# Designing a minibinder against a streptococcal DUF6287 protein

The target was a DUF6287 domain-containing protein from Streptococcus.

Target sequence: MVETAQTFPSQSQSSSNEDRLDLEQIAYGDFSRLSGTWTNDLGESITLTQDGQVSLSQSQALYQITTNIVKDDVYFGTIYNPDSMTDSAAFIVVPKGVADPFLGEVGTNDRLIVGQCGSASEHPFFKH

Starting binder sequence: QEFEKKELELESDDGLKILYAEKDDDYVYAEVEFDGKIYEFWFPKKSRFGYSVYSYSKEALNIYSQVPVLVFKYLRR

Computed backbone of the complex, before any changes:
């Protein structure tokens, strides 16, 4: 458009307000947007690789992620240690602007809620 | 027994029901029904990743991702 004739993207737009959430990509096993290190207010950290391997600051085990449910703009997964049948936790990705599934709190940043019970929602992880 | 607590968890995508849950100073326990089977989850409160899951199959791991949320709602009633 030359002079910017106010082209209407026709509809747009906007609809979606977010940045093309990764949740569907995550559900297909692409964790690139989540890769990196996330920390919470207890000093714990979680490091993810782009293919979904997870390490925790207090464990030498390597965890993997399974269970690819997307519901209400939240991703619900499970991290588990493939060498142990009792070493698993929920791995929940809540995008910015989305209410968490526990108390409905909305945040300005993406965060992970990772743990085995509702207290995990009190200490979300943020990418830093 | 009051079944309304069980009905609070019947909304999951997969037909997941919390049949019973409790917590005390040391742990959270839950019985969960899915597809005609009952699964037991045991979560020590002092560990963030210490225990979970009686899980040998994809079905058990698939239901686990929603269990903390459903148990949280069940216990708040």
């Amino acid at each position: 458009m030359v002079e910017t004739a106010q082209t209407f993207p026709s509809q747009s737009q906007s609809s979606s307000n977010e940045d093309r959430l990764d949740l569907e990509q995550i559900a297909y096993g692409d964790f690139s947007r989540l890769s990196g290190t996330w920390t919470n207010d207890l000093g714990e950290s979680i490091t993810l690789t782009q293919d979904g391997q997870v390490s925790l600051s207090q464990s030498q085990a390597l965890y993997q992620i399974t269970t690819n449910i997307v519901k209400d703009d939240v991703y619900f997964g499970t991290i588990y240690n493939p060498d142990s049948m009792t070493d698993s936790a929920a791995f929940i990705v809540v995008p910015k602007g989305v209410a968490d599934p526990f108390l409905g709190e909305v945040g300005t940043n993406d965060r992970l809620i990772v743990g085995q019970c509702g207290s995990a929602s009190e200490h979300p992880f943020f990418k830093h | 027994q009051e079944f309304e607590k069980k009905e609070l968890e019947l909304e999951s995508d997969d037909g997941l029901k919390i049949l019973y849950a409790e917590k005390d100073d040391d742990y959270v326990y839950a019985e969960v029904e899915f597809d005609g089977k009952i699964y037991e989850f045991w979560f020590p409160k002092k560990s963030r990743f210490g225990y979970s899951v009686y899980s040998y199959s994809k079905e058990a791991l698939n239901i686990y991702s929603q269990v903390p949320v459903l148990v949280f709602k069940y216990l708040r009633r």

All structures and binding outcomes described here were predicted by computation, and none was measured.

## Round 1: Y64→F and P68→F

In the binder's helix, Y64 lay against target T78, S88 and A89 and hydrogen-bonded to the S88 backbone, while P68 touched target A90, Q116 and C117. Both became phenylalanine. Predicted binding improved greatly, and both changes were carried forward.

F64 gave up the S88 hydrogen bond but added packing against target A90 and a backbone hydrogen bond to target N68. F68 kept proline's partners and also reached target F102. Broader nonpolar contact and removal of a helical proline probably helped, although the two changes could not be judged separately.

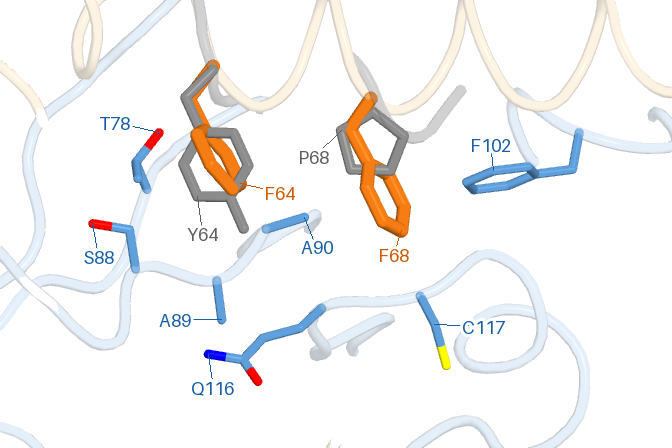
Y64→F and P68→F, with old side chains in gray, new ones in orange, and target residues including T78, A90 and F102 in blue. Here and below, any dashes link polar atoms that lie close in one sampled model; the text counts only contacts that most of the models share.

## Round 2: F49→M and S57→F

Binder loop residue F49 rested on target L56, A89, V114 and G115, whereas S57 only grazed target M85. With methionine at 49 and phenylalanine at 57, computed binding went down, and the pair was dropped.

M49 packed only against target F125, and F57 found no stable partner. A flexible methionine probably covered this hydrophobic patch less well than a flat ring.

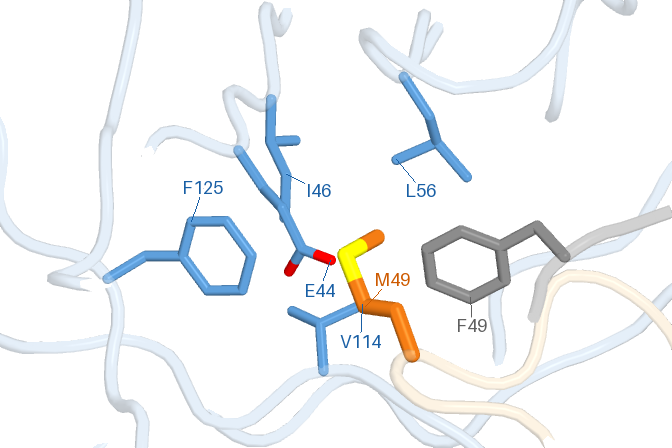
F49→M near target L56, V114 and F125, with the old binder overlaid on the new pose.

## Round 3: P44→Q, S52→H and F64→W

Binder P44 touched target Q116, S52 shared a backbone hydrogen bond with target D87, and F64 sat among target T78, S88, A89 and A90. Their replacement by glutamine, histidine and tryptophan gave much lower predicted affinity and was not kept.

Q44 and H52 made only marginal contact. W64 reached target Q116 but lost S88 and the hydrogen bond to N68. The larger ring may have fitted poorly, though the loosened loop could also explain the result.

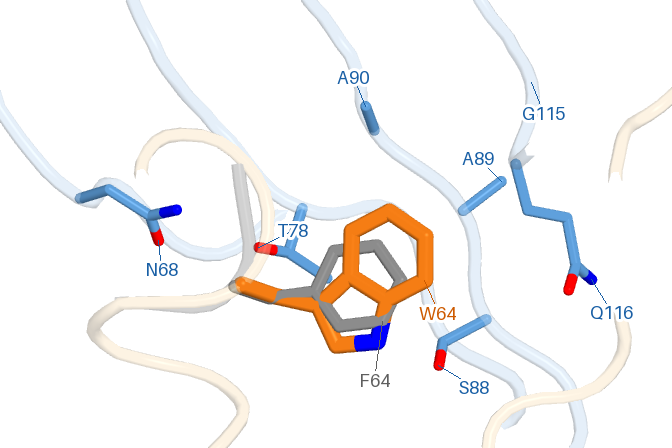
F64→W among target T78, S88, A89, A90 and Q116.

## Round 4: Y54→V, S55→K and S65→A

Binder Y54 skimmed the target's M85–D87 loop, and S55 touched target M85. Helix residue S65 lay against target F76 and A90 and hydrogen-bonded to the G77 backbone. Valine, lysine and alanine at these positions were expected to enhance affinity, and this became the best design so far.

V54 stayed peripheral, K55 extended to target T86, and A65 kept serine's packing without the G77 bond. Alanine's preference for helices and lysine's longer reach were both plausible contributors.

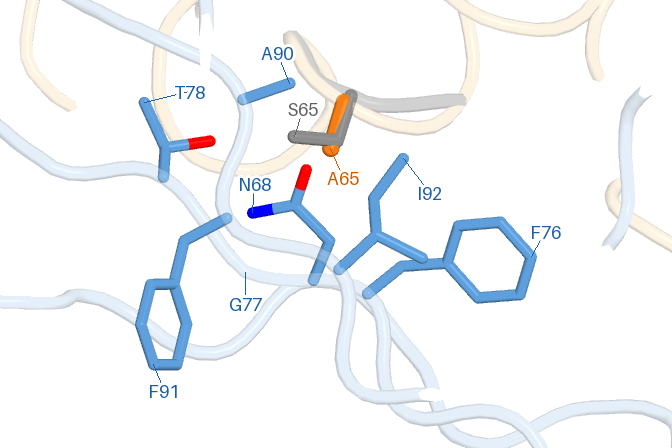
S65→A beside target N68, F76, G77 and A90.

## Round 5: S47→W and Y56→I

Tryptophan replaced binder S47, which hydrogen-bonded to target Q116, and isoleucine replaced Y56, whose backbone paired with that of target M85. Predicted binding was reduced, so neither was retained.

W47 reached target L42, A120 and H123, and I56 preserved the backbone bond while packing against target M85 and S88. However, binder R48 lost its salt bridge to target E44, and binder S52 its bond to target D87. The added packing apparently did not repay these polar losses.

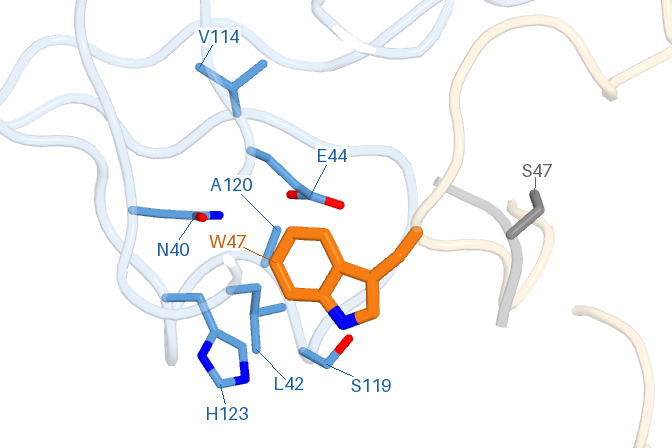
S47→W near target L42, A120 and H123, with the old binder superimposed on the new pose.

## Round 6: D13→Y, F49→L and L61→E

Binder D13 brushed target K71, F49 covered target I46, L56, A89 and V114, and L61 leaned on target T78 and Y80. Computed binding fell sharply with tyrosine, leucine and glutamate in their places, and the variant was discarded.

Y13 gained packing against target K71 and F76, but L49 held only target L56 and V114, and E61 no longer packed against target T78. Shrinking one hydrophobic side chain and putting a charge on another likely outweighed the gain.

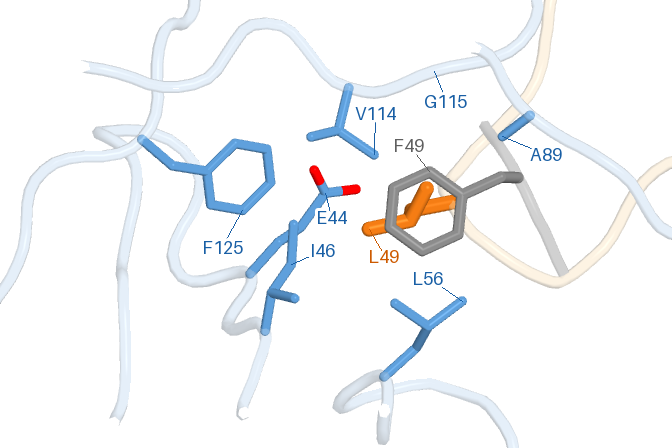
F49→L with target I46, L56, A89 and V114.

## Round 7: N62→S and F64→I

Binder N62, which hydrogen-bonded to target T66, became serine, and F64, seated between target T78 and S88–A90, became isoleucine. Predicted affinity was far lower than for the best design so far, which stayed in place.

S62 lost the T66 bond, and I64 packed against target T78 alone. The shorter, branched isoleucine seemed unable to span the site as the ring had.

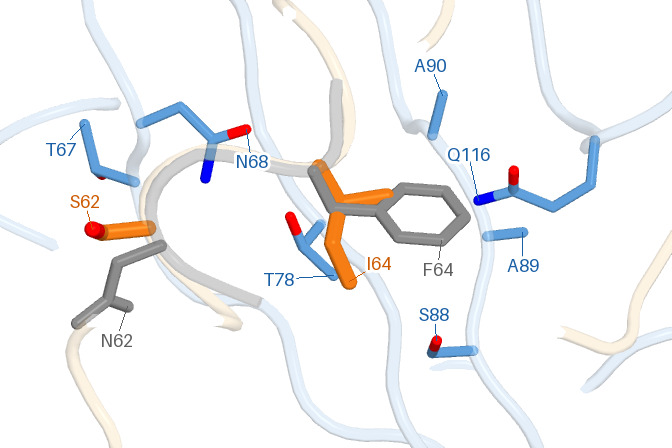
N62→S and F64→I near target N68, T78, S88 and A89.

## Round 8: N62→T and K73→P

Threonine replaced binder N62, the partner of target T66, and proline replaced K73, which touched target F102. Predicted binding was essentially unchanged, and the changes were not adopted.

T62 kept only its backbone bond to target N68, and P73 had no lasting contact. Binder F72 shifted from target C117 and G118 to F102 and L103, perhaps compensating. Proline may also have been tolerable so near the chain's end.

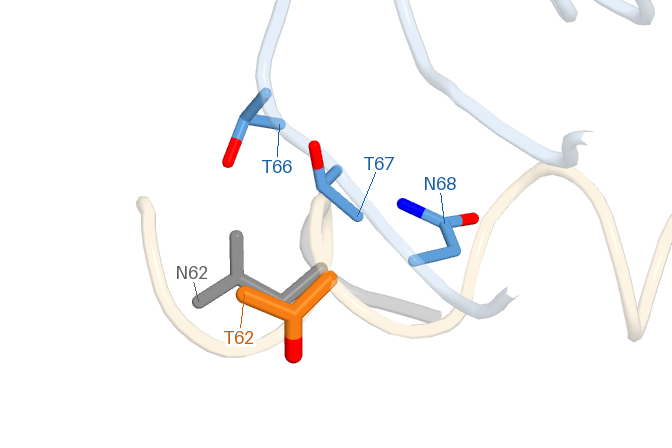
N62→T beside target T66, T67 and N68.

## Round 9: K45→L and S47→T

In the binder's loop, K45 lightly touched target C117 and S47 hydrogen-bonded to target Q116. Leucine and threonine there left computed binding about level and were not carried forward.

Both new residues made only glancing contact, and binder D14 lost its salt bridge to target K71. Neither that bridge nor the S47 hydrogen bond therefore appeared essential.

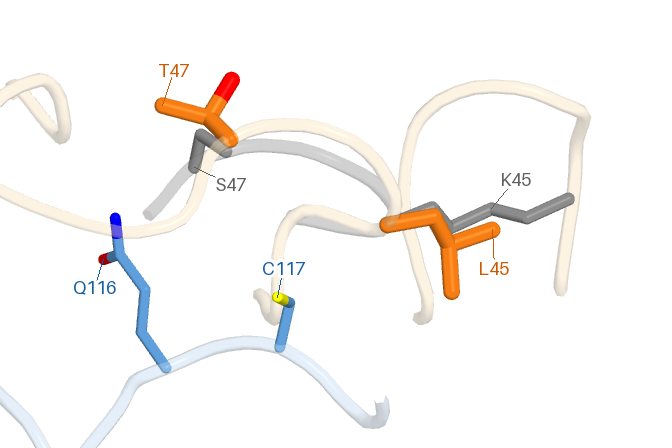
K45→L and S47→T next to target Q116 and C117.

## Round 10: E7→D, N62→A and Q66→E

Binder E7 had no consistent partner, N62 bonded to target T66, and Q66 lay against target N68 and I69. With aspartate, alanine and glutamate substituted, predicted affinity was much the same, and the best design so far stood.

D7 remained unengaged, E66 kept target I69, and A62 retained the backbone bond to target N68. As in round 8, the side-chain bond at 62 seemed dispensable.

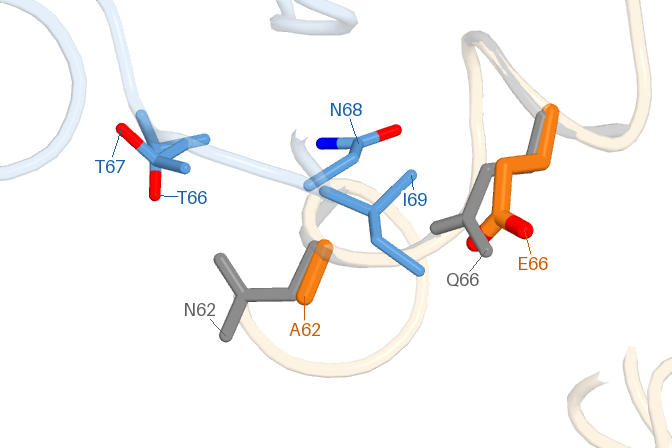
N62→A and Q66→E along target T66, T67, N68 and I69.

## Round 11: E11→K, Y51→F and F64→I

Binder E11, by then without a stable contact, became lysine. Y51, whose backbone bonded to target D87, became phenylalanine, and F64, against target T78 and S88–A90, became isoleucine. The set was expected to reduce affinity greatly and was rejected.

K11 stayed free, F51 lost the D87 bond, and I64 again held only target T78. A similar outcome with different companion changes strengthened the suspicion that isoleucine suited position 64 poorly.

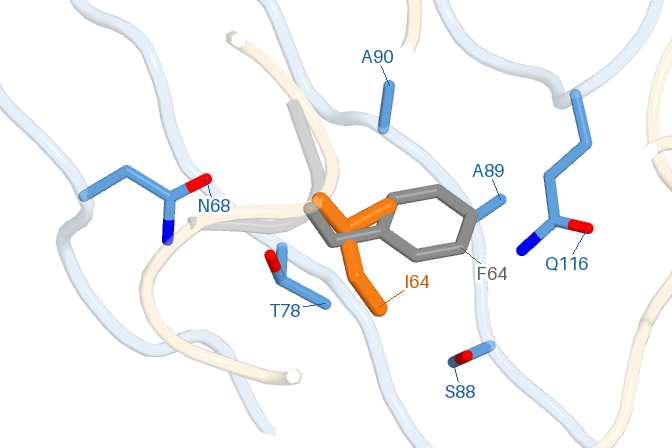
F64→I among target T78, S88, A89 and A90.

## Round 12: F43→Y, P44→H and G50→A

On a binder strand, F43 grazed target Q116 and P44 packed against it, while loop residue G50 brushed target D87 and Q116. Tyrosine, histidine and alanine at these sites sent computed binding steeply down and were dropped.

Y43 took over the Q116 packing, H44 and A50 made little contact, and binder S47, S52 and K55 lost interactions with the target. The loop may have needed glycine's flexibility or proline's constraint to hold its shape.

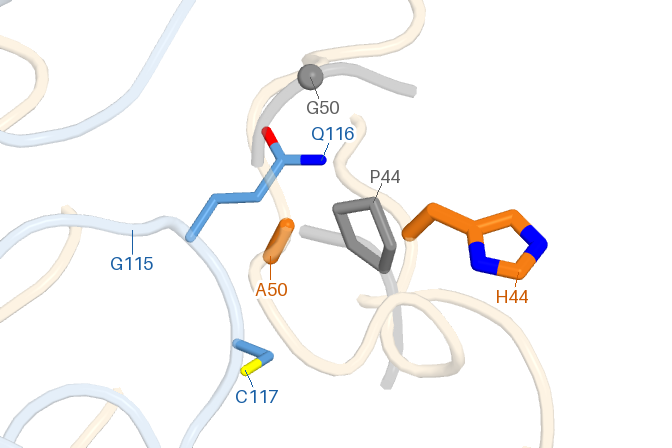
P44→H and G50→A near target G115, Q116 and C117, with the old binder laid over the new pose.

## Round 13: F64→A and Q66→S

Binder F64, against target T78 and S88–A90, was shortened to alanine, and Q66, against target N68 and I69, to serine. Predicted binding was strongly reduced, and neither change survived.

A64 kept its backbone bond to target N68 but lost all its packing, and S66 scarcely reached the surface. The backbone bond was apparently insufficient without the surrounding side-chain contact.

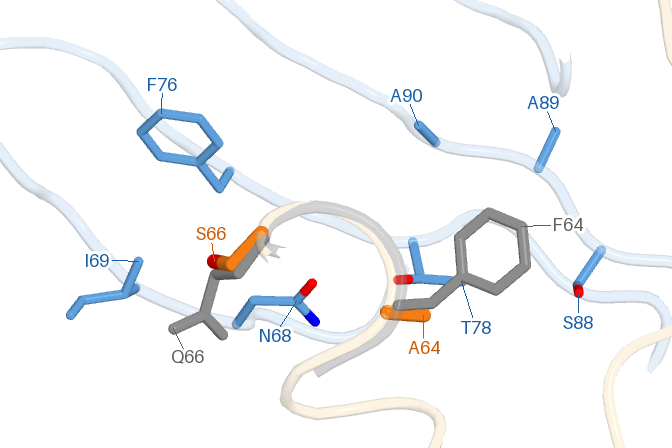
F64→A and Q66→S with target N68, I69, T78 and A89.

## Round 14: L61→F and I63→K

In the binder's helix, L61 packed against target T78 and Y80 and made backbone bonds to N68 and T78, while I63 only skimmed target N68. Phenylalanine at 61 with lysine at 63 gave much lower predicted affinity and was set aside.

F61 kept the packing but lost the N68 bond, K63 stayed marginal, and loop contacts with target T86 and D87 disappeared. The bulkier ring may have shifted the binder, though the new charge could not be excluded as a cause.

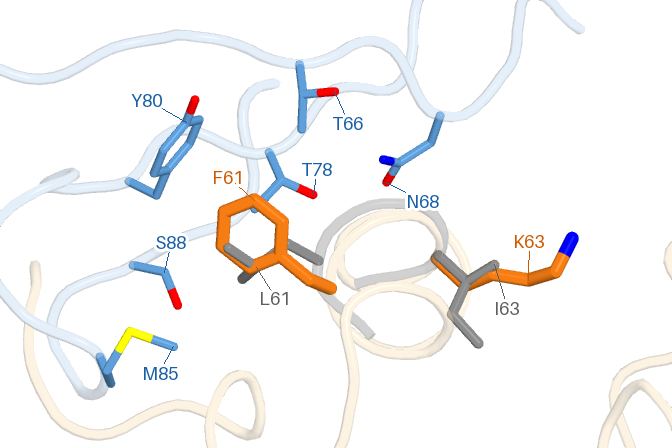
L61→F and I63→K near target N68, T78 and Y80.

## Round 15: P44→Q, A65→S and F68→M

Binder P44 touched target Q116, A65 touched target F76 and A90, and F68 covered target A90, F102 and G115–C117. Computed binding went down when they became glutamine, serine and methionine, so the earlier residues stayed.

Q44 made a backbone bond to target Q116, and S65 regained its bond to target G77, while M68 lost target G115. Binder S47, S52 and K55 also lost contacts, which may have outweighed the new hydrogen bonds.

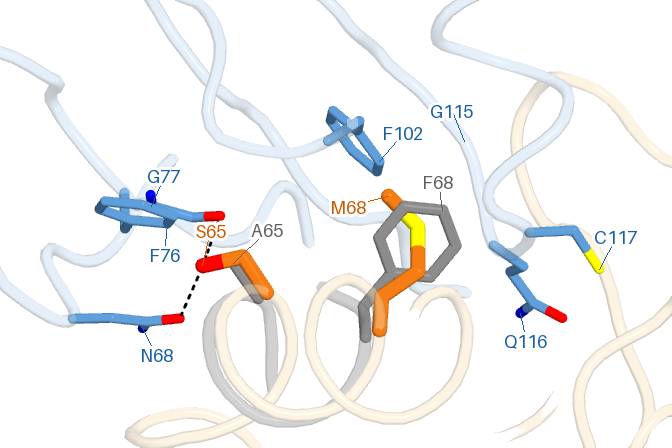
A65→S and F68→M with target F76, G77, F102 and G115.

## Round 16: F72→V and K73→F

Late in the binder's helix, F72 rested on target C117 and G118, and K73 on target F102. Valine at 72 and phenylalanine at 73 left predicted binding roughly unchanged and were not taken up.

V72 merely brushed target G118, and F73 target F102. Losing packing at so little cost suggested that this end of the helix contributed little.

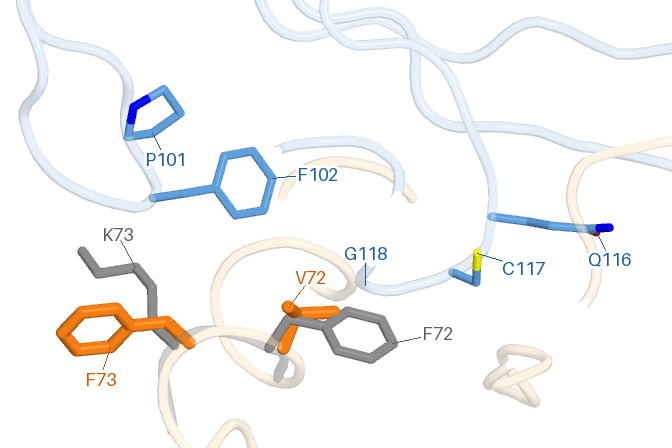
F72→V and K73→F beside target F102, C117 and G118.

## Round 17: S47→V, K58→T and A65→R

Binder S47 bonded to target Q116, K58 lay across target T66 and Y80, and A65 faced target F76 and A90. Substituting valine, threonine and arginine was expected to reduce affinity severely, and the variant was abandoned.

The binder could not be placed reliably on the target, so no contacts explained the result. One possibility was that arginine could not fit where only small side chains had sat.

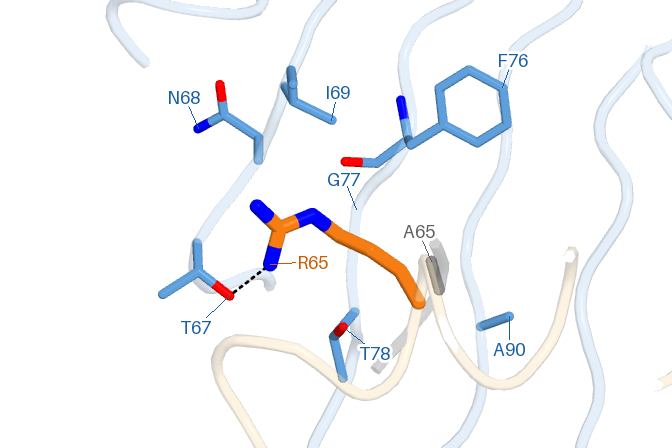
A65→R with target N68, F76, G77 and A90.

## Round 18: V53→P and K58→L

Proline replaced binder loop residue V53, which grazed target T86, and leucine replaced helix residue K58, which lay on target T66 and Y80. Predicted affinity was higher, making this the best design so far.

Both residues kept the same partners, while binder S47 and R48 gained backbone hydrogen bonds to target Q116. Proline may have steadied the loop, and leucine may have suited the aromatic Y80 surface better than a charged lysine, but neither was tested alone.

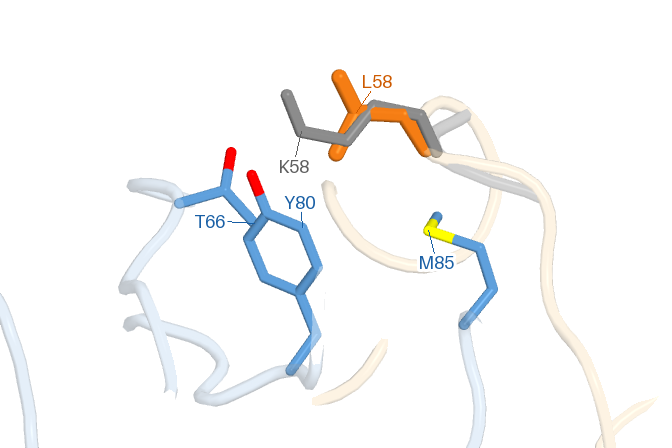
K58→L near target T66, Y80 and M85.

## Round 19: D14→N, P44→N and N62→K

Binder D14 formed a salt bridge with target K71, P44 touched target Q116, and N62 bonded to target T66. With asparagine at 14 and 44 and lysine at 62, predicted binding was reduced, and the changes were not kept.

N14 lost the bridge and K62 the T66 bond, while N44 gained a backbone bond to target Q116 as binder S47 lost one. The bridge and the T66 bond had seemed expendable earlier, so the contacts identified no single cause.

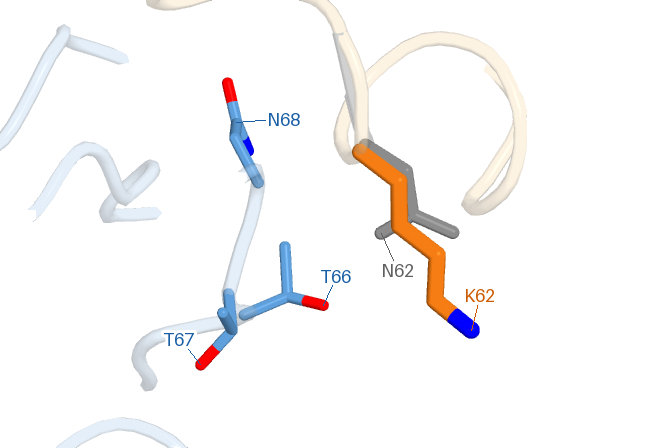
N62→K beside target T66, T67 and N68.

## The final design and what the target wants

The best design overall came from round 18 and carried V53→P, Y54→V, S55→K, K58→L, Y64→F, S65→A and P68→F. Its predicted binding was greatly improved over the start, and its interface was modelled with confidence.

Final binder sequence: QEFEKKELELESDDGLKILYAEKDDDYVYAEVEFDGKIYEFWFPKKSRFGYSPVKYSLEALNIFAQVFVLVFKYLRR

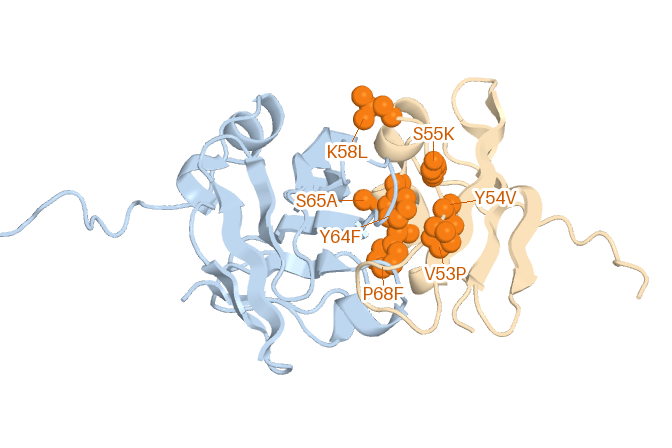
The final complex, with the target in pale blue, the binder in pale orange, and side chains that differ from the start as orange spheres.

Because changes always came in groups, preferences at single positions remained inferences. The predictions favored a binder helix with a closely fitted nonpolar face: leucines at 58 and 61 against target Y80, phenylalanine at 64 between target T78 and S88–A90, a small alanine at 65 against target A90, and phenylalanine at 68 reaching target F102. Position 64 had the most support, since every variant with alanine, isoleucine or tryptophan there had far lower predicted affinity.

In and near the binder's loop, the predictions favored an aromatic F49 on the patch around target L56 and V114, a positive R48 beside target E44, and backbone hydrogen bonds to target M85, D87 and Q116, possibly supported by binder P44, G50 and P53. They disfavored designs with a charge or ring at binder position 61, bulk at 47 or 65, or new packing gained at the expense of the loop's polar contacts. Binder positions 45, 72 and 73 appeared more forgiving.